Reading a Nanobody Interface on a Tick BEN Domain

The target is a BEN domain-containing protein from Ixodes, the tick genus, and the sequence used here may be one domain of it. BEN domains are best known from proteins that bind DNA or regulate chromatin. The binder is a nanobody, a single antibody domain that usually grips its target with three loops, CDR1, CDR2 and CDR3. Residues are numbered sequentially along each chain as shown, not by an antibody scheme.

Target sequence: MTHLLKLPSDQRFTKDLMRCIWSIEDLQQRSVTGQASRRLAKLGAVAKQALTPRKVAAVKNALSYYIQHHPNPQAANLQEDHAVRVRQMNNIMTNFLSDLGRPARRRSAE
Starting nanobody: QVQLVESGGGLVQAGGSLRLSCAASGSTSGILLMGWYRQAPGKQRELVAAILPGKDIIYADSVKGRFTLSRDNAKNTVYLQMNSLKPEDTAVYYCNVMQRGSYWGQGTQVTVSS

Modelled complex:
């Protein structure tokens, strides 16, 4: 459990914050960047509207602040640890939005 | 546990101003977000303004420039200054605190008459 402390806590913080900032309806109809994958575009899919860039930037700043106050005690270099964890934000947000768009399926254990 | 006490709502004419306050007490360490939501009859609850970790403030587009959120850290209190009020601002306003979960006040009615 402790060897997952930064990933689960960063994920929980980011998801909880997104639920505060956007309605569930918005989150179900949007994507982080607004770009469709090449595969989906070839199938005729239309790109979803992006989340508001100013609000995404605010989530990034909030996550950066959170990480500064919850450093990984196992990290040899705190600046590198911070940078790696902040770079995970887009993956966290993308995975969360994907999960919200999947009706009636079993989720990973919480 | 966090307890929230809201005040400052009421009836005001369009173009007027109100100031809402929300005091948080109890186990207030680890608060991630403090802010205000509102809900008009028949509508979903929407974010009005919130202070995020790192002190960024987010406003709903419909209130930006008219509403100002501020915080008194010593009192764990947030204030929502609402200027240039419109009838469309009529709603129950809820204080919200995000910690591990969400804590909500009981709501204060704001009514803006034309």
């Amino acid at each position: 459990m402790t060897h997952l402390l930064k990933l689960p806590s960063d994920q929980r913080f980011t998801k909880d914050l997104m639920r505060c900032i956007w309605s569930i309806e918005d989150l179900q109809q949007r994507s982080v960047t607004g770009q469709a994958s090449r595969r989906l575009a070839k199938l005729g899919a239309v790109a979803k509207q992006a989340l508001t860039p100013r609000k995404v930037a605010a989530v990034k700043n909030a996550l950066s602040y959170y990480i500064q106050h919850h450093p990984n005690p196992q990290a040899a270099n705190l600046q590198e640890d911070h940078a790696v964890r902040v770079r995970q934000m887009n993956n966290i947000m993308t995975n969360f939005l994907s999960d919200l768009g999947r009706p009636a399926r079993r989720r990973s254990a919480e | 546990q966090v307890q929230l006490v809201e005040s400052g709502g009421g009836l005001v004419q369009a173009g007027g101003s109100l100031r809402l306050s929300c005091a948080a007490s109890g186990s207030t360490s680890g608060i991630l977000l403090m802010g205000w939501y509102r809900q008009a009859p028949g509508k979903q609850r929407e974010l009005v303004a919130a202070i995020l970790p790192g002190k960024d403030i987010i406003y709903a587009d419909s209130v930006k420039g008219r509403f100002t959120l501020s915080r008194d850290n010593a009192k764990n209190t947030v204030y929502l200054q609402m200027n240039s009020l419109k009838p469309e601002d009529t709603a129950v306003y809820y204080c919200n605190v995000m910690q591990r979960g969400s804590y909500w006040g009981q709501g204060t009615q704001v009514t803006v008459s034309s």

No experimental measurements stand behind any of this: structures and binding outcomes alike are computed.

The site is a helical surface with a greasy center. Target Phe13, Leu17, Cys20, Ile21, Ala58, Ala62, Tyr65 and Tyr66 supply most of the apolar area, while Asp16 and Asn61 add polar spots and Arg54 and Lys55 add positive charge. In the starting model, CDR1 places Leu32 on target Phe13 and Leu33 on Cys20. In CDR2, Leu52 packs on Ala58, Pro53 meets Phe13, Ala62 and Tyr65, Asp56 hydrogen-bonds to Asn61, and Ile58 covers Ile21 and Ala58. Met98 in CDR3 rests on Asp16, Leu17 and Cys20. From the framework, the Tyr37 side chain hydrogen-bonds to the backbone of Cys20, and Lys64 sits near target Arg54, a pairing of like charges.

Each mutant below is built on the incumbent, the best design so far, and compared with it.

1. The first mutant combines G54F and D56I in CDR2 with M98R in CDR3. In silico, this trio should lower affinity for the target by a wide margin, so the start remains the incumbent. Asp56 gives up a side chain that bonded to target Asn61, and Met98 gives up one that lay on Asp16, Leu17 and Cys20. Gly54 only grazed Tyr65. The model finds no trustworthy placement for the mutant, so the new contacts can't be read. One plausible factor is that arginine brings charge to a largely apolar spot.

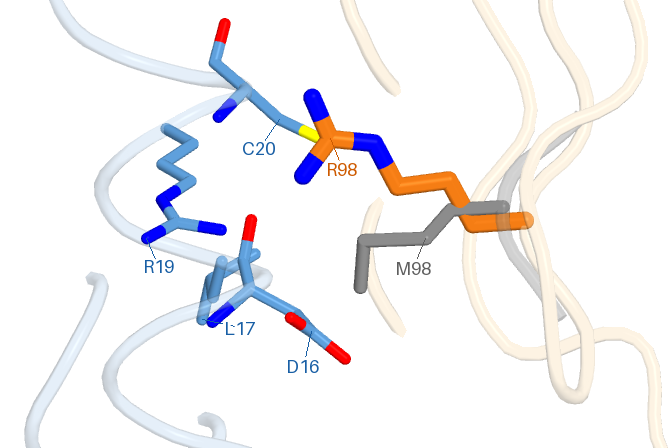
M98R, with the old side chain in gray, the new one in orange and target residues Asp16, Leu17, Arg19 and Cys20 in blue, the mutant laid onto the earlier design's pose. Only one of the repeated predictions is pictured each time, with dashes for its possible hydrogen bonds; the discussion ignores those that don't recur across predictions.

2. Next come D56Y, M98L and R100N. Given these changes, the variant is expected to fall short of the incumbent, which stays in place. Tyr56 packs on target Ala58 but no longer hydrogen-bonds to Asn61. Leu98 keeps Asp16 and loses Leu17 and Cys20. Residue 100, also in CDR3, makes only slight contact either way, shifting from Asp16 to Arg12. The lost polar bond may matter, though three changes at once leave the blame unassigned.

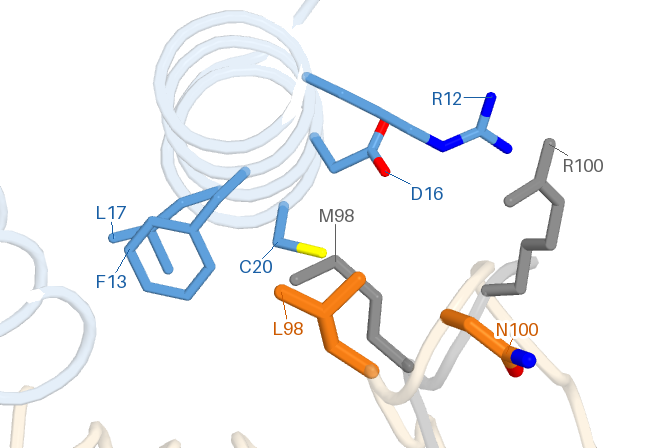
M98L and R100N beside target residues Arg12, Phe13, Asp16, Leu17 and Cys20.

3. This mutant pairs D56K with M98H. Carrying both, the binder is probably weaker than the incumbent, and neither change is kept. Lys56 lies on target Ala58 without the bond to Asn61, and His98 merely brushes Asp16 where methionine had packed on three residues. Leu32 in CDR1, itself unchanged, also loses Phe13. Histidine is more polar than methionine, which may suit this greasy patch less well, but the two changes can't be separated.

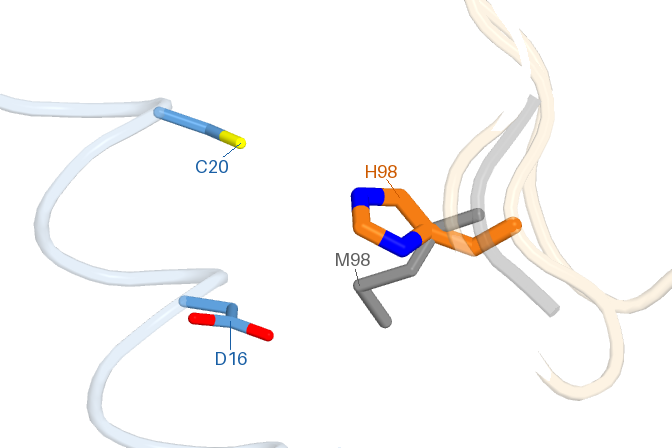
M98H beside target residues Asp16 and Cys20, with the old binder laid onto the new pose.

4. Here K55G in CDR2 joins M98L in CDR3. So here's the deal with this variant: it is predicted to bind the target better, and it becomes the new incumbent. Neither lysine nor glycine at 55 holds a steady target contact. Leu98 packs on Asp16 and Cys20, giving up Leu17. Elsewhere, Leu52 reaches Ile21 and the backbone of Arg100 hydrogen-bonds to target Arg12. Leucine keeps position 98 greasy, which probably suits Cys20, but K55G may contribute too.

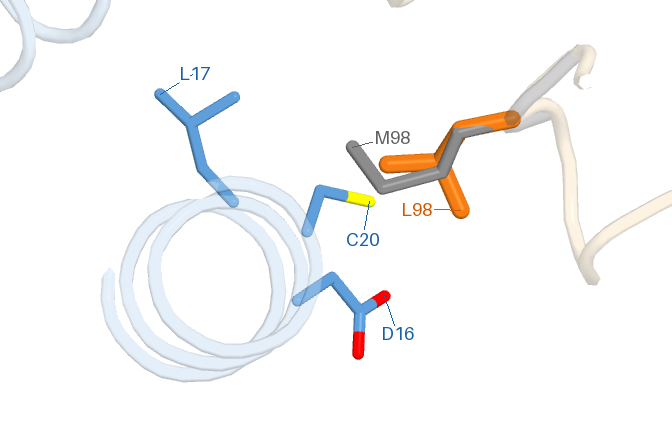
M98L beside target residues Asp16, Leu17 and Cys20.

5. A single change follows: D56G. In silico, it should lower affinity for the target, so Asp56 stays. In the incumbent, the aspartate hydrogen-bonds to target Asn61; glycine has no side chain to offer and makes no steady contact at all. Because nothing else is altered, this is a clean test, and the missing polar partner for Asn61 is the likely reason.

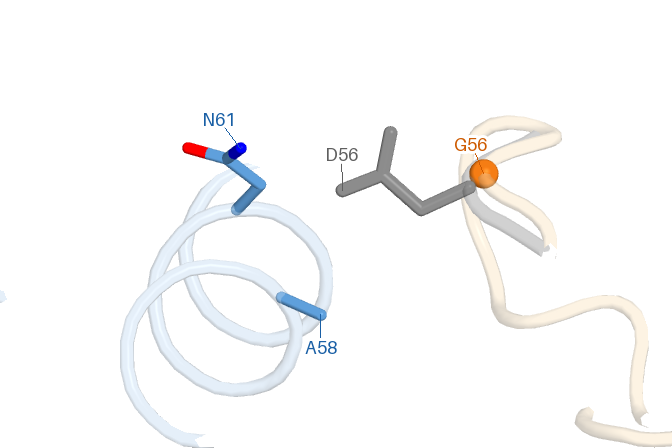
D56G beside target residues Ala58 and Asn61.

6. Three CDR2 changes arrive together: G54K, I58L and Y59F. Given them, the variant is expected to fall far short of the incumbent, which is retained. Lys54 packs on target Tyr65, which glycine only grazed. Leu58 keeps Ala58 and trades Lys55 for Ile21, while Phe59 loses tyrosine's light touch on Arg54 and Lys55. Leu52 also loses Ile21. These modest shifts don't explain so large a predicted drop, and no single change can be blamed.

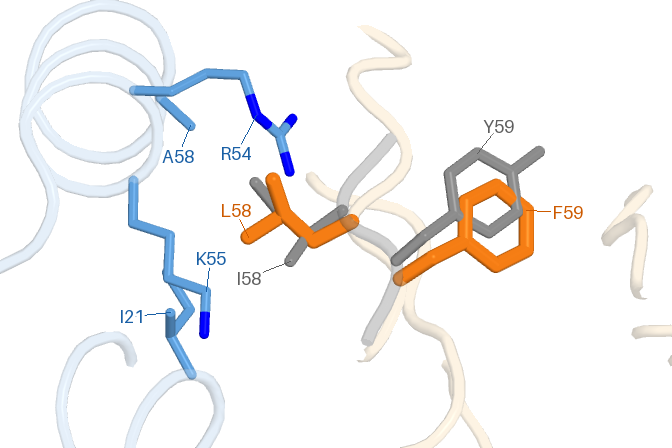
I58L and Y59F beside target residues Ile21, Arg54, Lys55 and Ala58.

7. Now P53L, alone, in CDR2. Carrying it, the binder is probably stronger than the incumbent, so Leu53 is carried forward. Proline packed on target Phe13, Ala62 and Tyr65; leucine holds Phe13 and Tyr65 and adds Tyr66. Its neighbor Leu52 gains Leu17 and Ala62 but gives up Ile21, and Leu33 gains Leu17. Leucine's larger, more flexible apolar side chain probably suits this aromatic patch better than proline's compact ring.

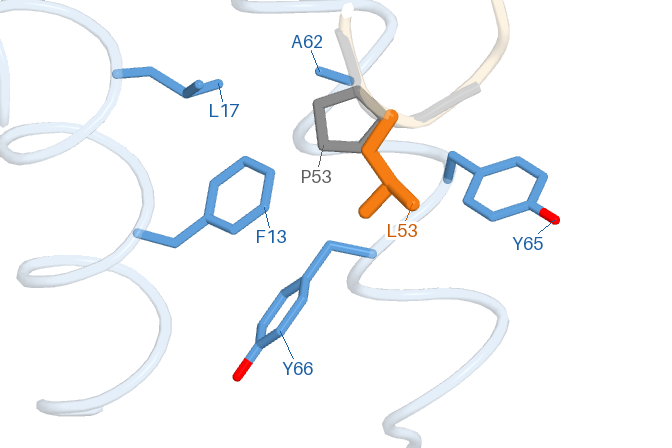
P53L beside target residues Phe13, Leu17, Ala62, Tyr65 and Tyr66.

8. The next mutant carries L52I and D56S in CDR2 and R100G in CDR3. So here's the deal with this variant: it is predicted to bind the target much worse, and the incumbent holds. Ile52 keeps Leu17 and picks up Ile21, but loses Ala58 and Ala62. Ser56 still packs on Ala58 and bonds to Asn61, and Gly100 still makes its backbone bond to Arg12. Gly54 even gains a backbone bond to Asn61. The contacts show only a rearrangement around residue 52, too little to account for the size of the drop.

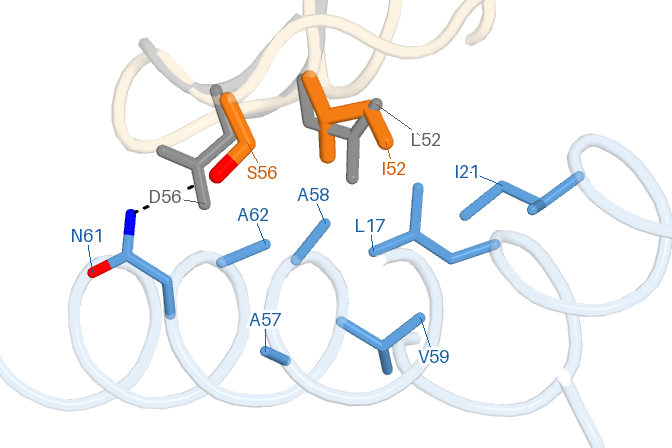
L52I and D56S beside target residues Leu17, Ile21, Ala57, Ala58, Val59, Asn61 and Ala62.

9. L52Y is tried by itself. In silico, it should lower affinity for the target sharply, and Leu52 remains. That leucine packs on target Leu17, Ala58 and Ala62, in the middle of the apolar surface. With tyrosine, the model reaches no dependable placement, so there are no new contacts to interpret. A bulkier side chain with a polar hydroxyl may simply be a poor match for this spot.

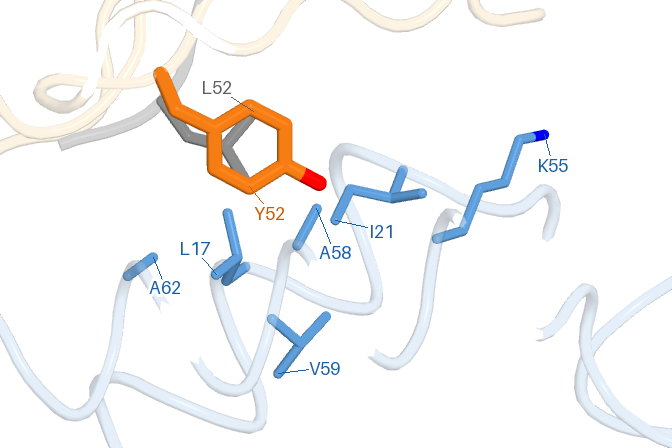
L52Y beside target residues Leu17, Ile21, Lys55, Ala58, Val59 and Ala62.

10. L53W in CDR2 is paired with N96Q in CDR3. Given both, the variant is expected to fall far short of the incumbent, so neither is adopted. Trp53 stays on target Tyr65 and Tyr66 but swaps Phe13 for His69. Residue 96 only skims Cys20, as asparagine or as glutamine. Tryptophan's bulk may be too much here, although N96Q isn't ruled out as a contributor.

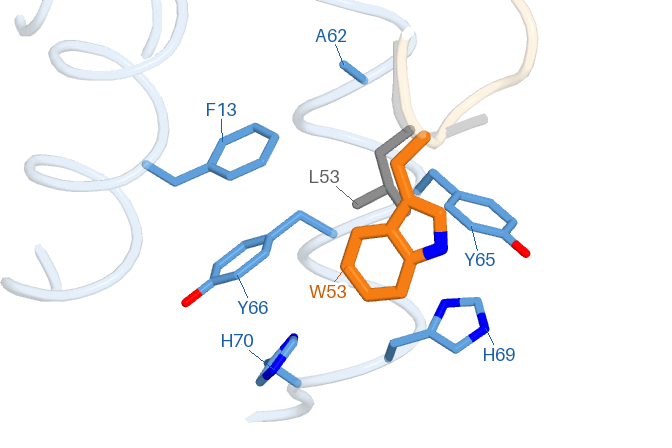
L53W beside target residues Phe13, Ala62, Tyr65, Tyr66, His69 and His70.

11. Attention moves to CDR1 with G30T, L32I and L33F. Carrying all three, the binder is probably stronger than the incumbent, and the set is carried forward. Position 30 has no steady target contact before or after. Ile32 keeps leucine's packing on Phe13. Phe33 holds Leu17 and Cys20 and adds Ile21, while Leu98 lets go of Leu17. The larger aromatic ring at 33 is a reasonable source of the gain, but the trio is untested piece by piece.

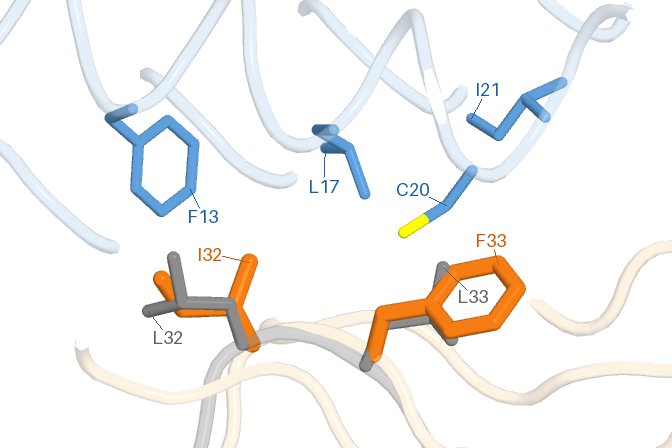
L33F and L32I beside target residues Phe13, Leu17, Cys20 and Ile21.

12. This mutant brings L53Y and D56G in CDR2 and L98Y in CDR3. So here's the deal with this variant: it is predicted to bind the target worse, and the incumbent stays. Tyr53 touches the same Phe13, Tyr65 and Tyr66 as leucine. Tyr98 keeps Asp16 and Cys20 and adds a hydrogen bond to Asp16. Gly56, however, loses both Ala58 and the bond to Asn61, and Arg100's backbone bond to Arg12 disappears. The loss at 56 echoes the earlier D56G result, though the other changes may also count.

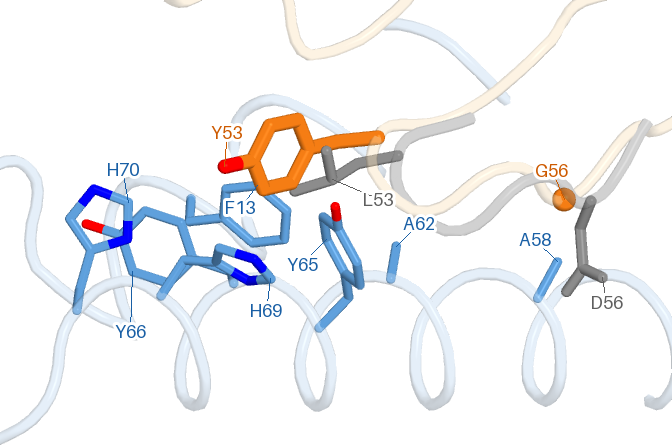
L53Y and D56G beside target residues Phe13, Ala58, Ala62, Tyr65, Tyr66, His69 and His70.

13. L52W and L53I in CDR2 are combined with L98N in CDR3. In silico, the combination should lower affinity for the target by a large margin, so all three leucines stay. They cover Leu17 and Ala58 from position 52, Phe13, Tyr65 and Tyr66 from 53, and Asp16 and Cys20 from 98. No reliable placement emerges for the mutant. Swapping leucine for polar asparagine probably doesn't help at 98, but the changes can't be untangled.

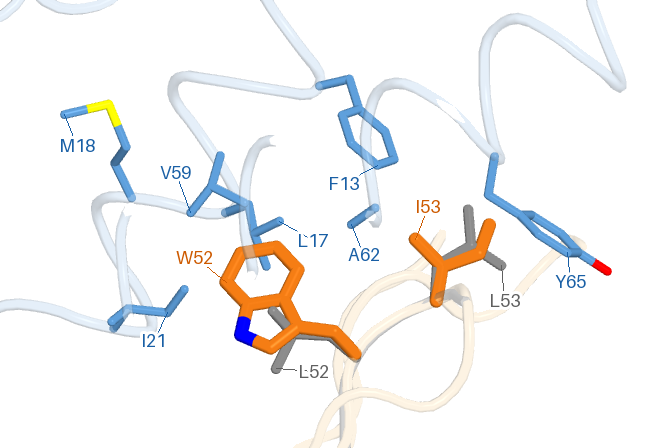
L52W and L53I beside target residues Phe13, Leu17, Met18, Ile21, Val59, Ala62 and Tyr65, the mutant laid onto the earlier design's pose.

14. F33Y stands alone in CDR1. Given this change, the variant is expected to fall short of the incumbent, and Phe33 is kept. Tyrosine packs on the same Leu17, Cys20 and Ile21, and Leu98 even regains Leu17. The contacts alone don't show a loss. The likely difference is the added hydroxyl, a polar group set against an apolar surface with no hydrogen bond seen to repay it.

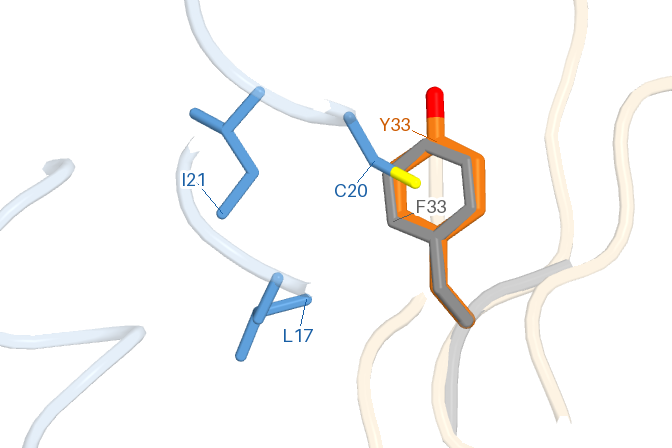
F33Y beside target residues Leu17, Cys20 and Ile21.

15. Two CDR2 changes come next, L52N and D56A. Carrying them, the binder is probably far weaker than the incumbent, which is unchanged. Leu52 had packed on Leu17 and Ala58, and Asp56 had packed on Ala58 and bonded to Asn61. The model settles on no credible placement. Asparagine is polar where the surface is greasy, and alanine can't form a side-chain hydrogen bond; either could hurt.

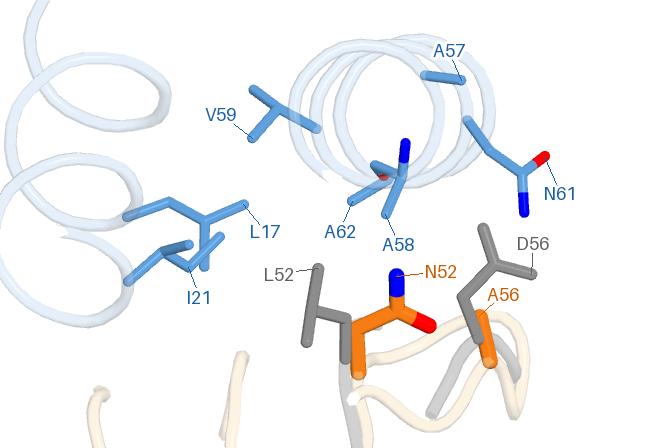
L52N and D56A beside target residues Leu17, Ile21, Ala57, Ala58, Val59, Asn61 and Ala62, the mutant laid onto the earlier design's pose.

16. L52Y returns, this time with G54S and on the newer CDR1. So here's the deal with this variant: it is predicted to bind the target much worse, and the incumbent keeps its place. Leu52's packing on Leu17 and Ala58 is again at stake, while Gly54 only grazes Asn61 and Tyr65. Once more the model gives no dependable placement. That agrees with L52Y alone, so tyrosine at 52 is the likelier problem, with G54S unresolved.

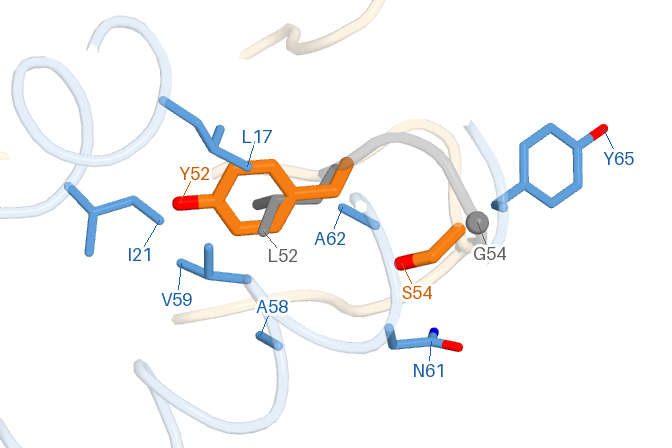
L52Y and G54S beside target residues Leu17, Ile21, Ala58, Val59, Asn61, Ala62 and Tyr65, the mutant laid onto the earlier design's pose.

The best design is therefore the one set by the CDR1 trio, which also carries K55G, P53L and M98L. It is predicted to bind far better than the start.

Final nanobody: QVQLVESGGGLVQAGGSLRLSCAASGSTSTIIFMGWYRQAPGKQRELVAAILLGGDIIYADSVKGRFTLSRDNAKNTVYLQMNSLKPEDTAVYYCNVLQRGSYWGQGTQVTVSS

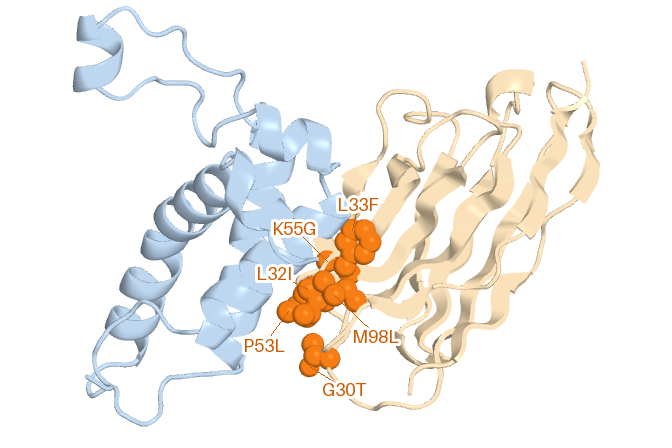
The whole final complex, with the target in pale blue, the binder in pale orange and the side chains that differ from the start as orange spheres.

What does this target want from a binder? Above all, the predictions favor apolar side chains of the right size over its helical surface. Position 52 favors leucine, against Leu17 and Ala58: tyrosine fares badly alone, and isoleucine, tryptophan and asparagine all appear in mutants that fall far behind. Position 53 also favors leucine, which beats proline in a clean test by Phe13, Tyr65 and Tyr66; tryptophan, tyrosine and isoleucine appear only in losing combinations.

Position 33 favors phenylalanine over tyrosine on Leu17, Cys20 and Ile21, while its advantage over leucine comes bundled with two other changes. Position 98 seems to favor leucine near Asp16 and Cys20, but it was never tested alone, and it also appears in one losing mutant. Arginine, histidine, asparagine and tyrosine there all belong to losing sets.

The main polar need is at position 56, where aspartate meets Asn61. Glycine is worse on its own, and no replacement tried there wins, though serine keeps the contacts in its losing trio. Tyr37's bond to the backbone of Cys20 and Ile58's packing on Ile21 are also worth preserving, although Tyr37 was never varied and Ile58 only in company. In short, the predictions favor keeping Asp56, keeping the center greasy, and avoiding extra bulk or polarity at position 52.